The starting design is a 125-residue nanobody (VHH) that lays its CDR3 loop along a strand of its target, an OB-fold nucleic acid binding domain-containing protein from unclassified Bdellovibrionales. All structures and binding effects here are model predictions, so experiments might show something different.

Target sequence: MKASKLNVVTGILSPISWNTNNEVVEYSVYTDKDEDILLKGKNLDSNFRFFKNQKVKVSGNFLSSSSDLRVFQASRIEKSDDTV

Starting design: DVQLVESGGGLVQPGGSLRLSCAASGRTSGLLLSGWFRQAPGKEREFVVAIFDTGRTYDAVSLEGRFTISRDNAKNTVYLQINSLRPEDTAVYYCASGELRILPDGTLRLIKTYWGQGTLVTVSS

The predicted pose of the binder on its target:
Amino acid sequence: MKASKLNVVTGILSPISWNTNNEVVEYSVYTDKDEDILLKGKNLDSNFRFFKNQKVKVSGNFLSSSSDLRVFQASRIEKSDDTV
Amino acid sequence: DVQLVESGGGLVQPGGSLRLSCAASGRTSGLLLSGWFRQAPGKEREFVVAIFDTGRTYDAVSLEGRFTISRDNAKNTVYLQINSLRPEDTAVYYCASGELRILPDGTLRLIKTYWGQGTLVTVSS
Repeated sequence: MKASKLNVVTGILSPISWNTNNEVVEYSVYTDKDEDILLKGKNLDSNFRFFKNQKVKVSGNFLSSSSDLRVFQASRIEKSDDTV
Repeated sequence: DVQLVESGGGLVQPGGSLRLSCAASGRTSGLLLSGWFRQAPGKEREFVVAIFDTGRTYDAVSLEGRFTISRDNAKNTVYLQINSLRPEDTAVYYCASGELRILPDGTLRLIKTYWGQGTLVTVSS
């Protein structure tokens, strides 16, 4: 695979928005600087559910956005911990 | 601003039960989502259970229904009932509450999270 330069963000993968049926529709990475970075990545829905509320390392690129939050286009997500 | 204060932690024996409380004070009217997280020694903080202002709840599947969230609107207090306690439930339990914005399509988006300082639960014989 040939990948462009990727950024990495680390933090707790957290639900951040819910539809009118209270189902999670968006996730963020909540960083140690108390920032929610909104994630995009339609092919990653099952990964988001699997890693929900865990510390993750997300690879991807920031998008230009007019929203309240920085937006990150996720390409890859993996658990970020040091347990043996 | 908003302050969250947990209480009810302590030392319990395996198989016991415990009820944690989270009292909110300050400007609480916009807090539409409340929940509990926990952090065991040497582990990352993990989600336990949450409740919306509508009363809808959801929980972490791995906890097998042993954790029940409820709320008392008159007291601005959220509770966590923990049953059938096991040693692996030993952790600091954190209350969290979310201020939500309603987007034009009806979607709720979290815009601010408030955290309590935590209450320690120790399960040992």

Numbering runs sequentially along each chain, without an antibody scheme. The binder's Leu108 and Leu110 form backbone hydrogen bonds with target Trp18 and Ile16, respectively, while its Leu33 (CDR1) and Phe52 (CDR2) rest against Trp18. Binder Arg101 and Arg109 form salt bridges with target Asp68 and Glu26. Each mutant is compared with the parent sequence, the best design so far.

## R109Q and L110V

In CDR3, Arg109 contacts target Ser17 and Glu26, and Leu110 lies against Ile16 and Trp18. How is binding affected by R109Q with L110V? Negatively, the prediction says. No reliable pose emerges. Losing the salt bridge may matter, but the two mutations' effects cannot be separated.

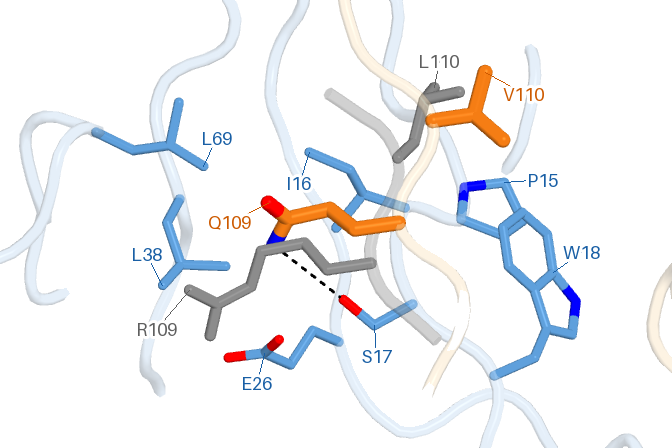
R109Q and L110V near target Ile16, Ser17, Trp18 and Glu26, with old side chains gray, new ones orange and target residues blue. Each close-up shows one of several predicted models, with close polar atoms joined by dashes; the description keeps to bonds found in a majority of the models.

## L110K

Leu110 offers a nonpolar surface to target Ile16 and Trp18. Would L110K be worth keeping? Yes, predicted binding improves, and this mutant becomes the parent sequence. Lysine retains the backbone bond and packing with Ile16 and adds a salt bridge to target Asp36. It probably suits a site where a hydrophobic patch adjoins a negative charge.

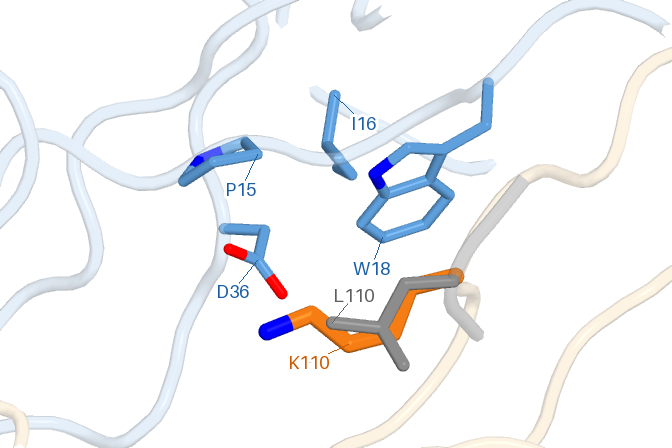
L110K with target Ile16, Trp18 and Asp36.

## R56L and T107I

Arg56 in CDR2 rests on target Asn22, while Thr107 in CDR3 grazes Ser17, Trp18, Asn19 and Val25. Would R56L with T107I make a stronger or a weaker candidate? Neither; it is predicted to be equivalent, and is not kept. Leu56 still meets Asn22 and Ile107 settles against Trp18 and Asn19, but binder Lys110 loses its packing with target Ile16. These changes may cancel.

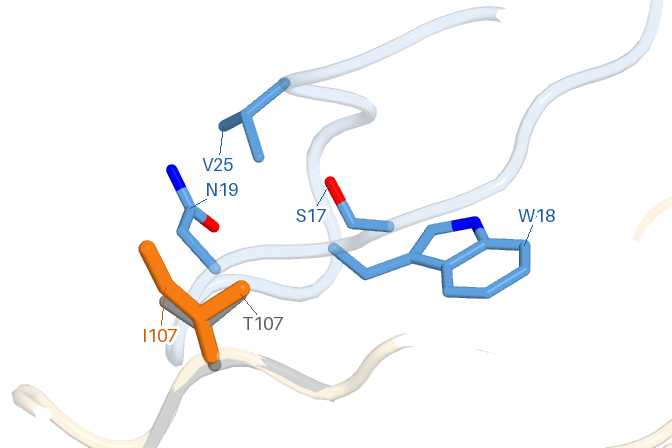
T107I with target Ser17, Trp18, Asn19 and Val25.

## L33K

Leu33 in CDR1 sits against target Trp18. If the binder carried L33K, would binding get stronger? No, it is predicted to weaken sharply. The mutant cannot be placed reliably on the target. A charge is probably costly where leucine covered an aromatic ring.

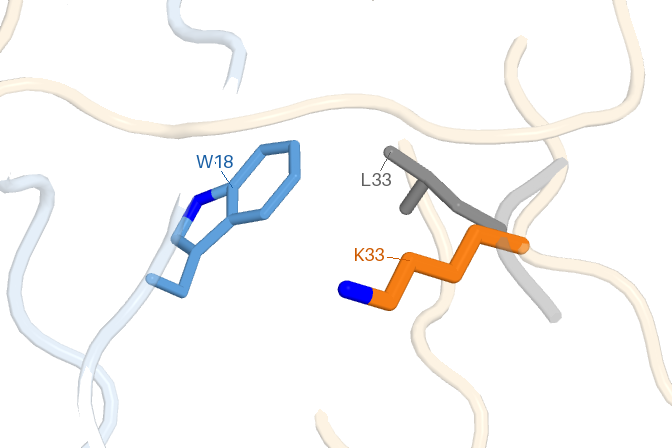
L33K beside target Trp18, overlaid on the parent sequence's pose.

## R56H and Y58I

In CDR2, Arg56 contacts target Asn22 and Tyr58 just brushes target Lys52. How is binding affected by R56H with Y58I? Positively, by prediction, and both join the parent sequence. His56 stays against Asn22, and Ile58 lightly touches target Trp18. These contacts do not explain the gain, and neither mutation can take sole credit.

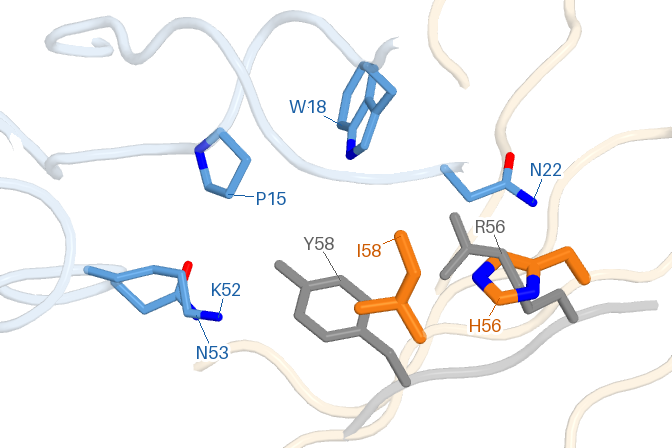
R56H and Y58I with target Trp18, Asn22 and Lys52.

## T113V

Thr113 in CDR3 leans on target Tyr30. Would T113V be worth keeping? No, predicted binding declines steeply. Valine only skims target Tyr30 and Asp36, although contacts appear elsewhere, including a hydrogen bond from binder Lys110 to target Ser14. Since valine nearly matches threonine in shape, the missing hydroxyl is a plausible cause.

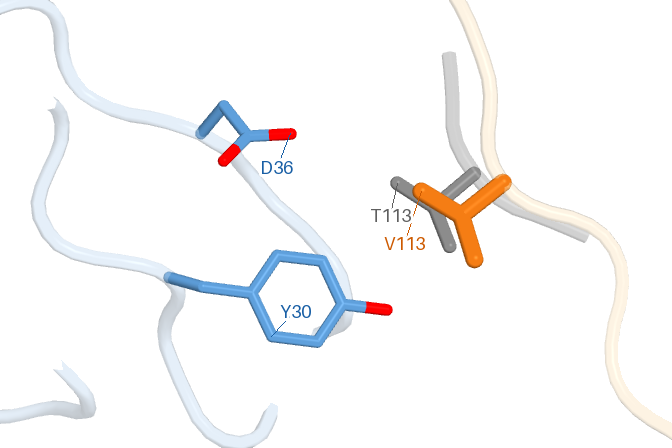
T113V with target Tyr30 and Asp36.

## L108K

Leu108 in CDR3 pairs its backbone with that of target Trp18. Would the L108K mutant be a stronger or a weaker candidate? Neither; it seems equivalent in the model, so the parent sequence stands. The backbone bond survives, and lysine adds no contact, which may be why little changes.

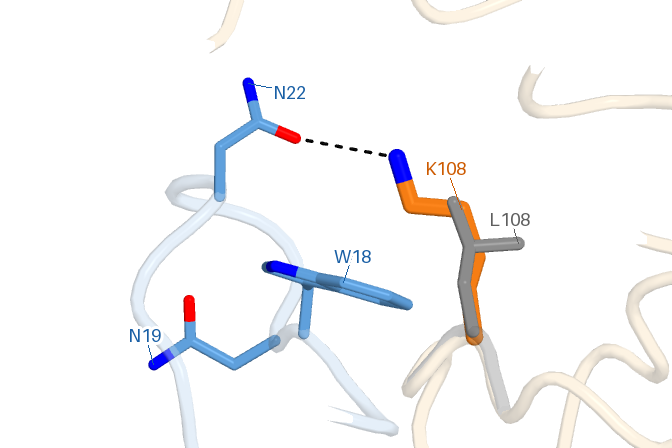
L108K with target Trp18, Asn19 and Asn22.

## G106L

Gly106 in CDR3 scarcely reaches target Trp18 and Thr20. If the binder carried G106L, would binding get stronger? No, it is expected to stay about the same, and glycine remains. Leucine does lie against Thr20, but covering this small polar loop residue apparently earns little.

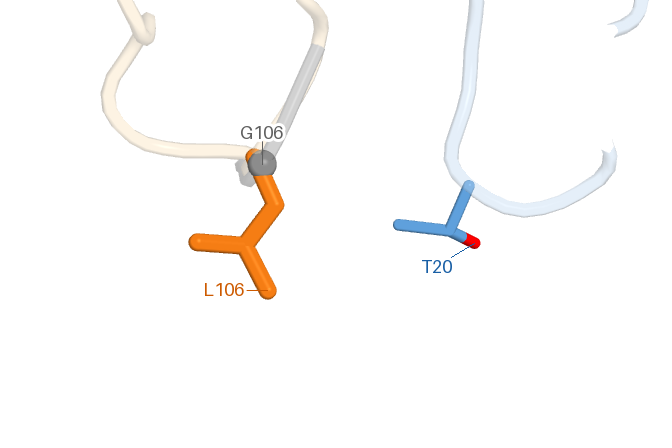
G106L with target Thr20.

## T113L

How is binding affected by T113L, which replaces the threonine resting on target Tyr30? Very negatively, in the prediction. Leucine maintains that contact, while binder Arg109 shifts from target Ser17 to Ile16 and binder Leu100 closes on target Trp18. Nonpolar contact with Tyr30 seems a poor substitute for a small polar side chain.

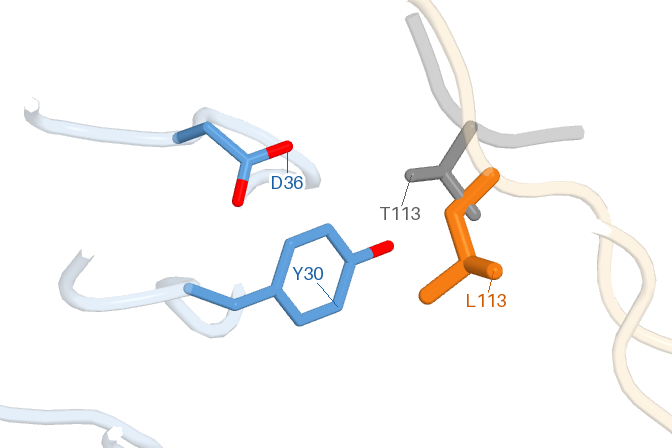
T113L with target Tyr30 and Asp36.

## T113W

T113W puts a large aromatic group where Thr113 meets target Tyr30. Would it be worth keeping? No, computed binding declines. Tryptophan still contacts Tyr30, and binder Arg109 even moves away from the like charge of target Lys40. The likely cost is again the loss of threonine's hydroxyl.

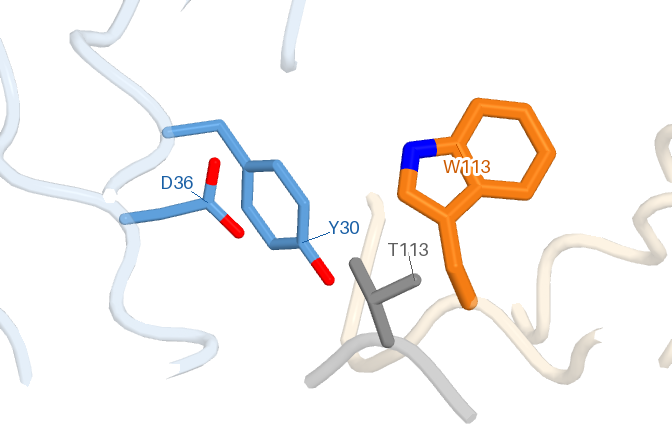
T113W with target Tyr30 and Asp36.

## F52Y and L108K

Binder Phe52 presses against target Trp18, and Leu108 bonds to that residue's backbone. Would F52Y with L108K make a stronger or a weaker candidate? Much weaker, the model suggests. Both new residues pack and hydrogen-bond with Trp18, and Lys108 also bonds to target Asn22, which loses its contact with binder His56. Because L108K alone is neutral, suspicion falls on F52Y or the combination.

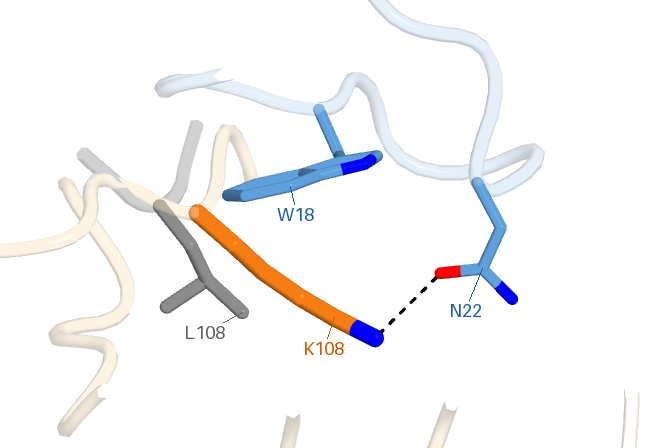
L108K with target Trp18 and Asn22.

## L108R

Binder Leu108 holds target Trp18 through its backbone alone. If the binder carried L108R, would binding get stronger? Yes, it is predicted to, and the mutation enters the parent sequence. Arginine keeps that bond and adds hydrogen bonds to target Asn22 and the backbone of Asn19. Its branched guanidinium group can probably bridge this polar loop in a way that leucine and lysine do not.

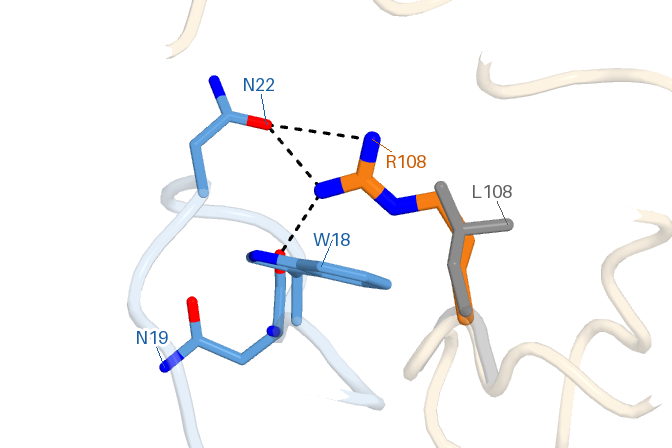
L108R with target Trp18, Asn19 and Asn22.

## R108F and I111V

In CDR3, Arg108 bonds to target Trp18, Asn19 and Asn22, while Ile111 sits against Asp68. How is binding affected by R108F with I111V? Negatively, as modelled. Phe108 keeps only the backbone bond to Trp18, and Val111 merely grazes target Asp68 and Leu69. Either loss might outweigh the packing gained by binder Phe47 and Thr107.

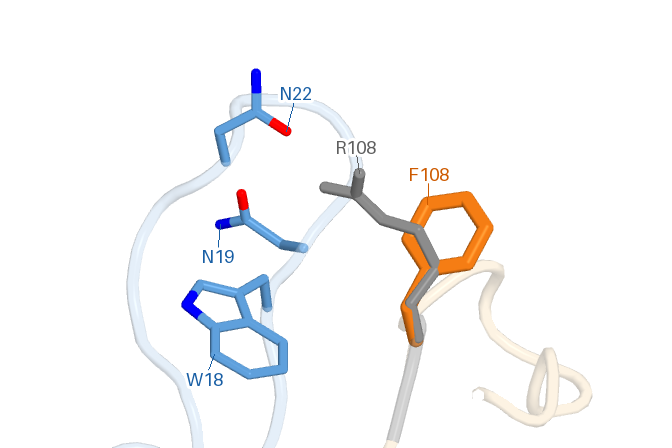
R108F with target Trp18, Asn19 and Asn22.

## L33K in the current parent sequence

Binder Leu33 still covers target Trp18, now with His56, Ile58 and Arg108 in the binder. Would L33K be worth keeping here? No, predicted binding falls sharply. Lysine does lie against Trp18, so the trouble is probably the cost of shielding its charge from water.

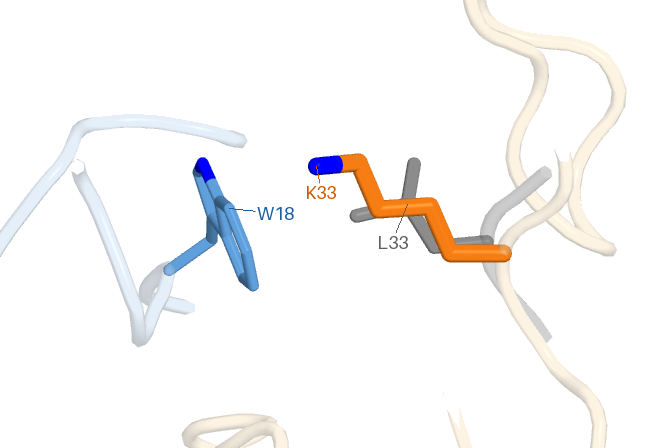
L33K with target Trp18.

## F52Y

F52Y alone adds a hydroxyl to the CDR2 ring that rests on target Trp18. Would this mutant be a stronger or a weaker candidate? Far weaker, by prediction. Tyrosine makes only glancing contact with target Trp18 and Asn22. Both mutants carrying it fare badly despite different contacts, suggesting that the site accommodates the hydroxyl poorly.

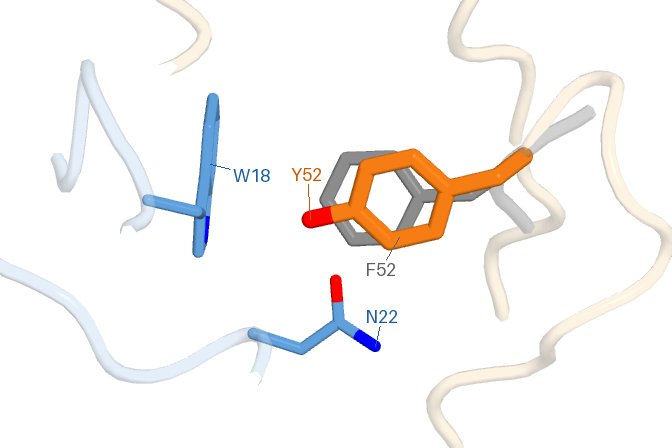
F52Y with target Trp18 and Asn22.

## L33Y

If the binder carried L33Y, replacing the leucine against target Trp18 with an aromatic residue, would binding get stronger? No, it is expected to weaken greatly. Tyrosine hardly touches Trp18. Like lysine, it is longer and more polar than leucine, and probably fits this spot poorly.

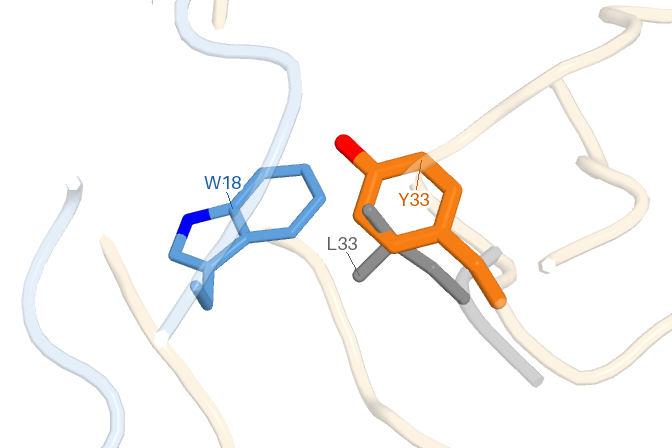
L33Y with target Trp18.

## H56Y

His56 in CDR2 lies against target Asn22. How is binding affected by H56Y? It isn't, really, according to the prediction, so histidine stays. Tyrosine makes the same contact, as do arginine and leucine, which suggests a tolerant position.

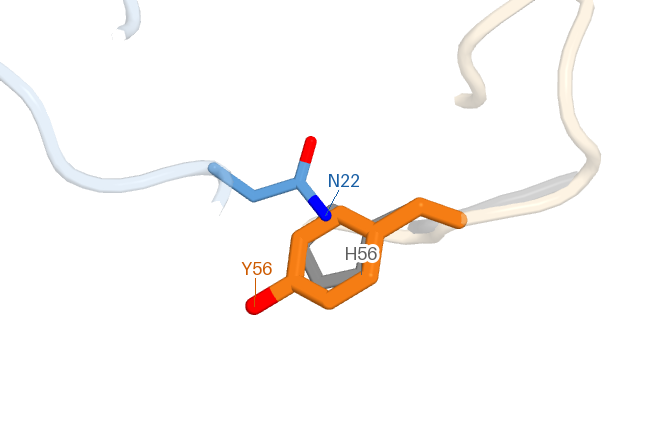
H56Y with target Asn22.

## L100Q

Leu100 in CDR3 only brushes target Trp18. Would L100Q be worth keeping? No, computed binding drops greatly. Glutamine touches Trp18 just as lightly, so the contacts offer no explanation. Leucine may help support the shape of CDR3.

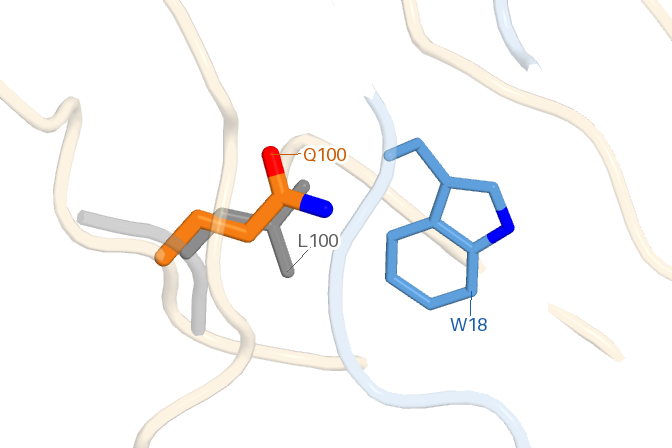
L100Q with target Trp18.

## The final design

The best design carries L110K, R56H, Y58I and L108R. It is predicted to bind far better than the starting design, with a confidently modelled interface.

Final sequence: DVQLVESGGGLVQPGGSLRLSCAASGRTSGLLLSGWFRQAPGKEREFVVAIFDTGHTIDAVSLEGRFTISRDNAKNTVYLQINSLRPEDTAVYYCASGELRILPDGTRRKIKTYWGQGTLVTVSS

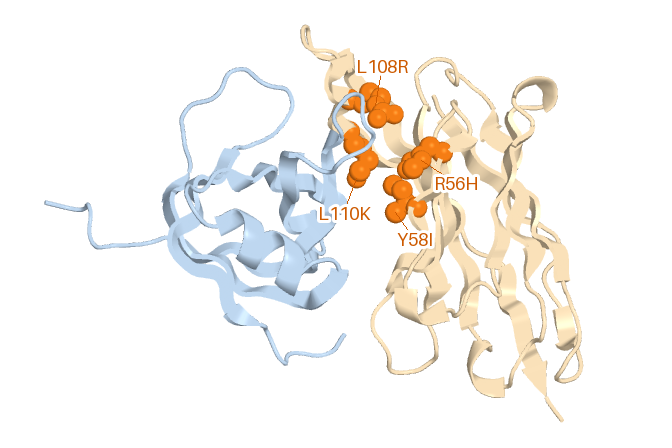
The final complex, with the target pale blue, the binder pale orange and side chains that differ from the start as orange spheres.

## What this target wants

The predictions favor a binder that pairs its CDR3 backbone with target Ile16 and Trp18 and surrounds the Trp18 ring with nonpolar side chains, here Leu33, Phe52 and Ile58. Along CDR3 they favor long, basic residues with specific partners: Lys110 for target Asp36, and Arg108 for target Asn19 and Asn22. Binder Arg101, Arg109 and Glu44 supply salt bridges to target Asp68, Glu26 and Lys55, and binder Trp115 engages target Tyr30, though none of these four is tested alone.

Binder positions 56, 106 and 107 appear tolerant. The predictions disfavor lysine or tyrosine at 33, tyrosine at 52, glutamine at 100 and hydrophobic replacements for Thr113, even where new contacts form.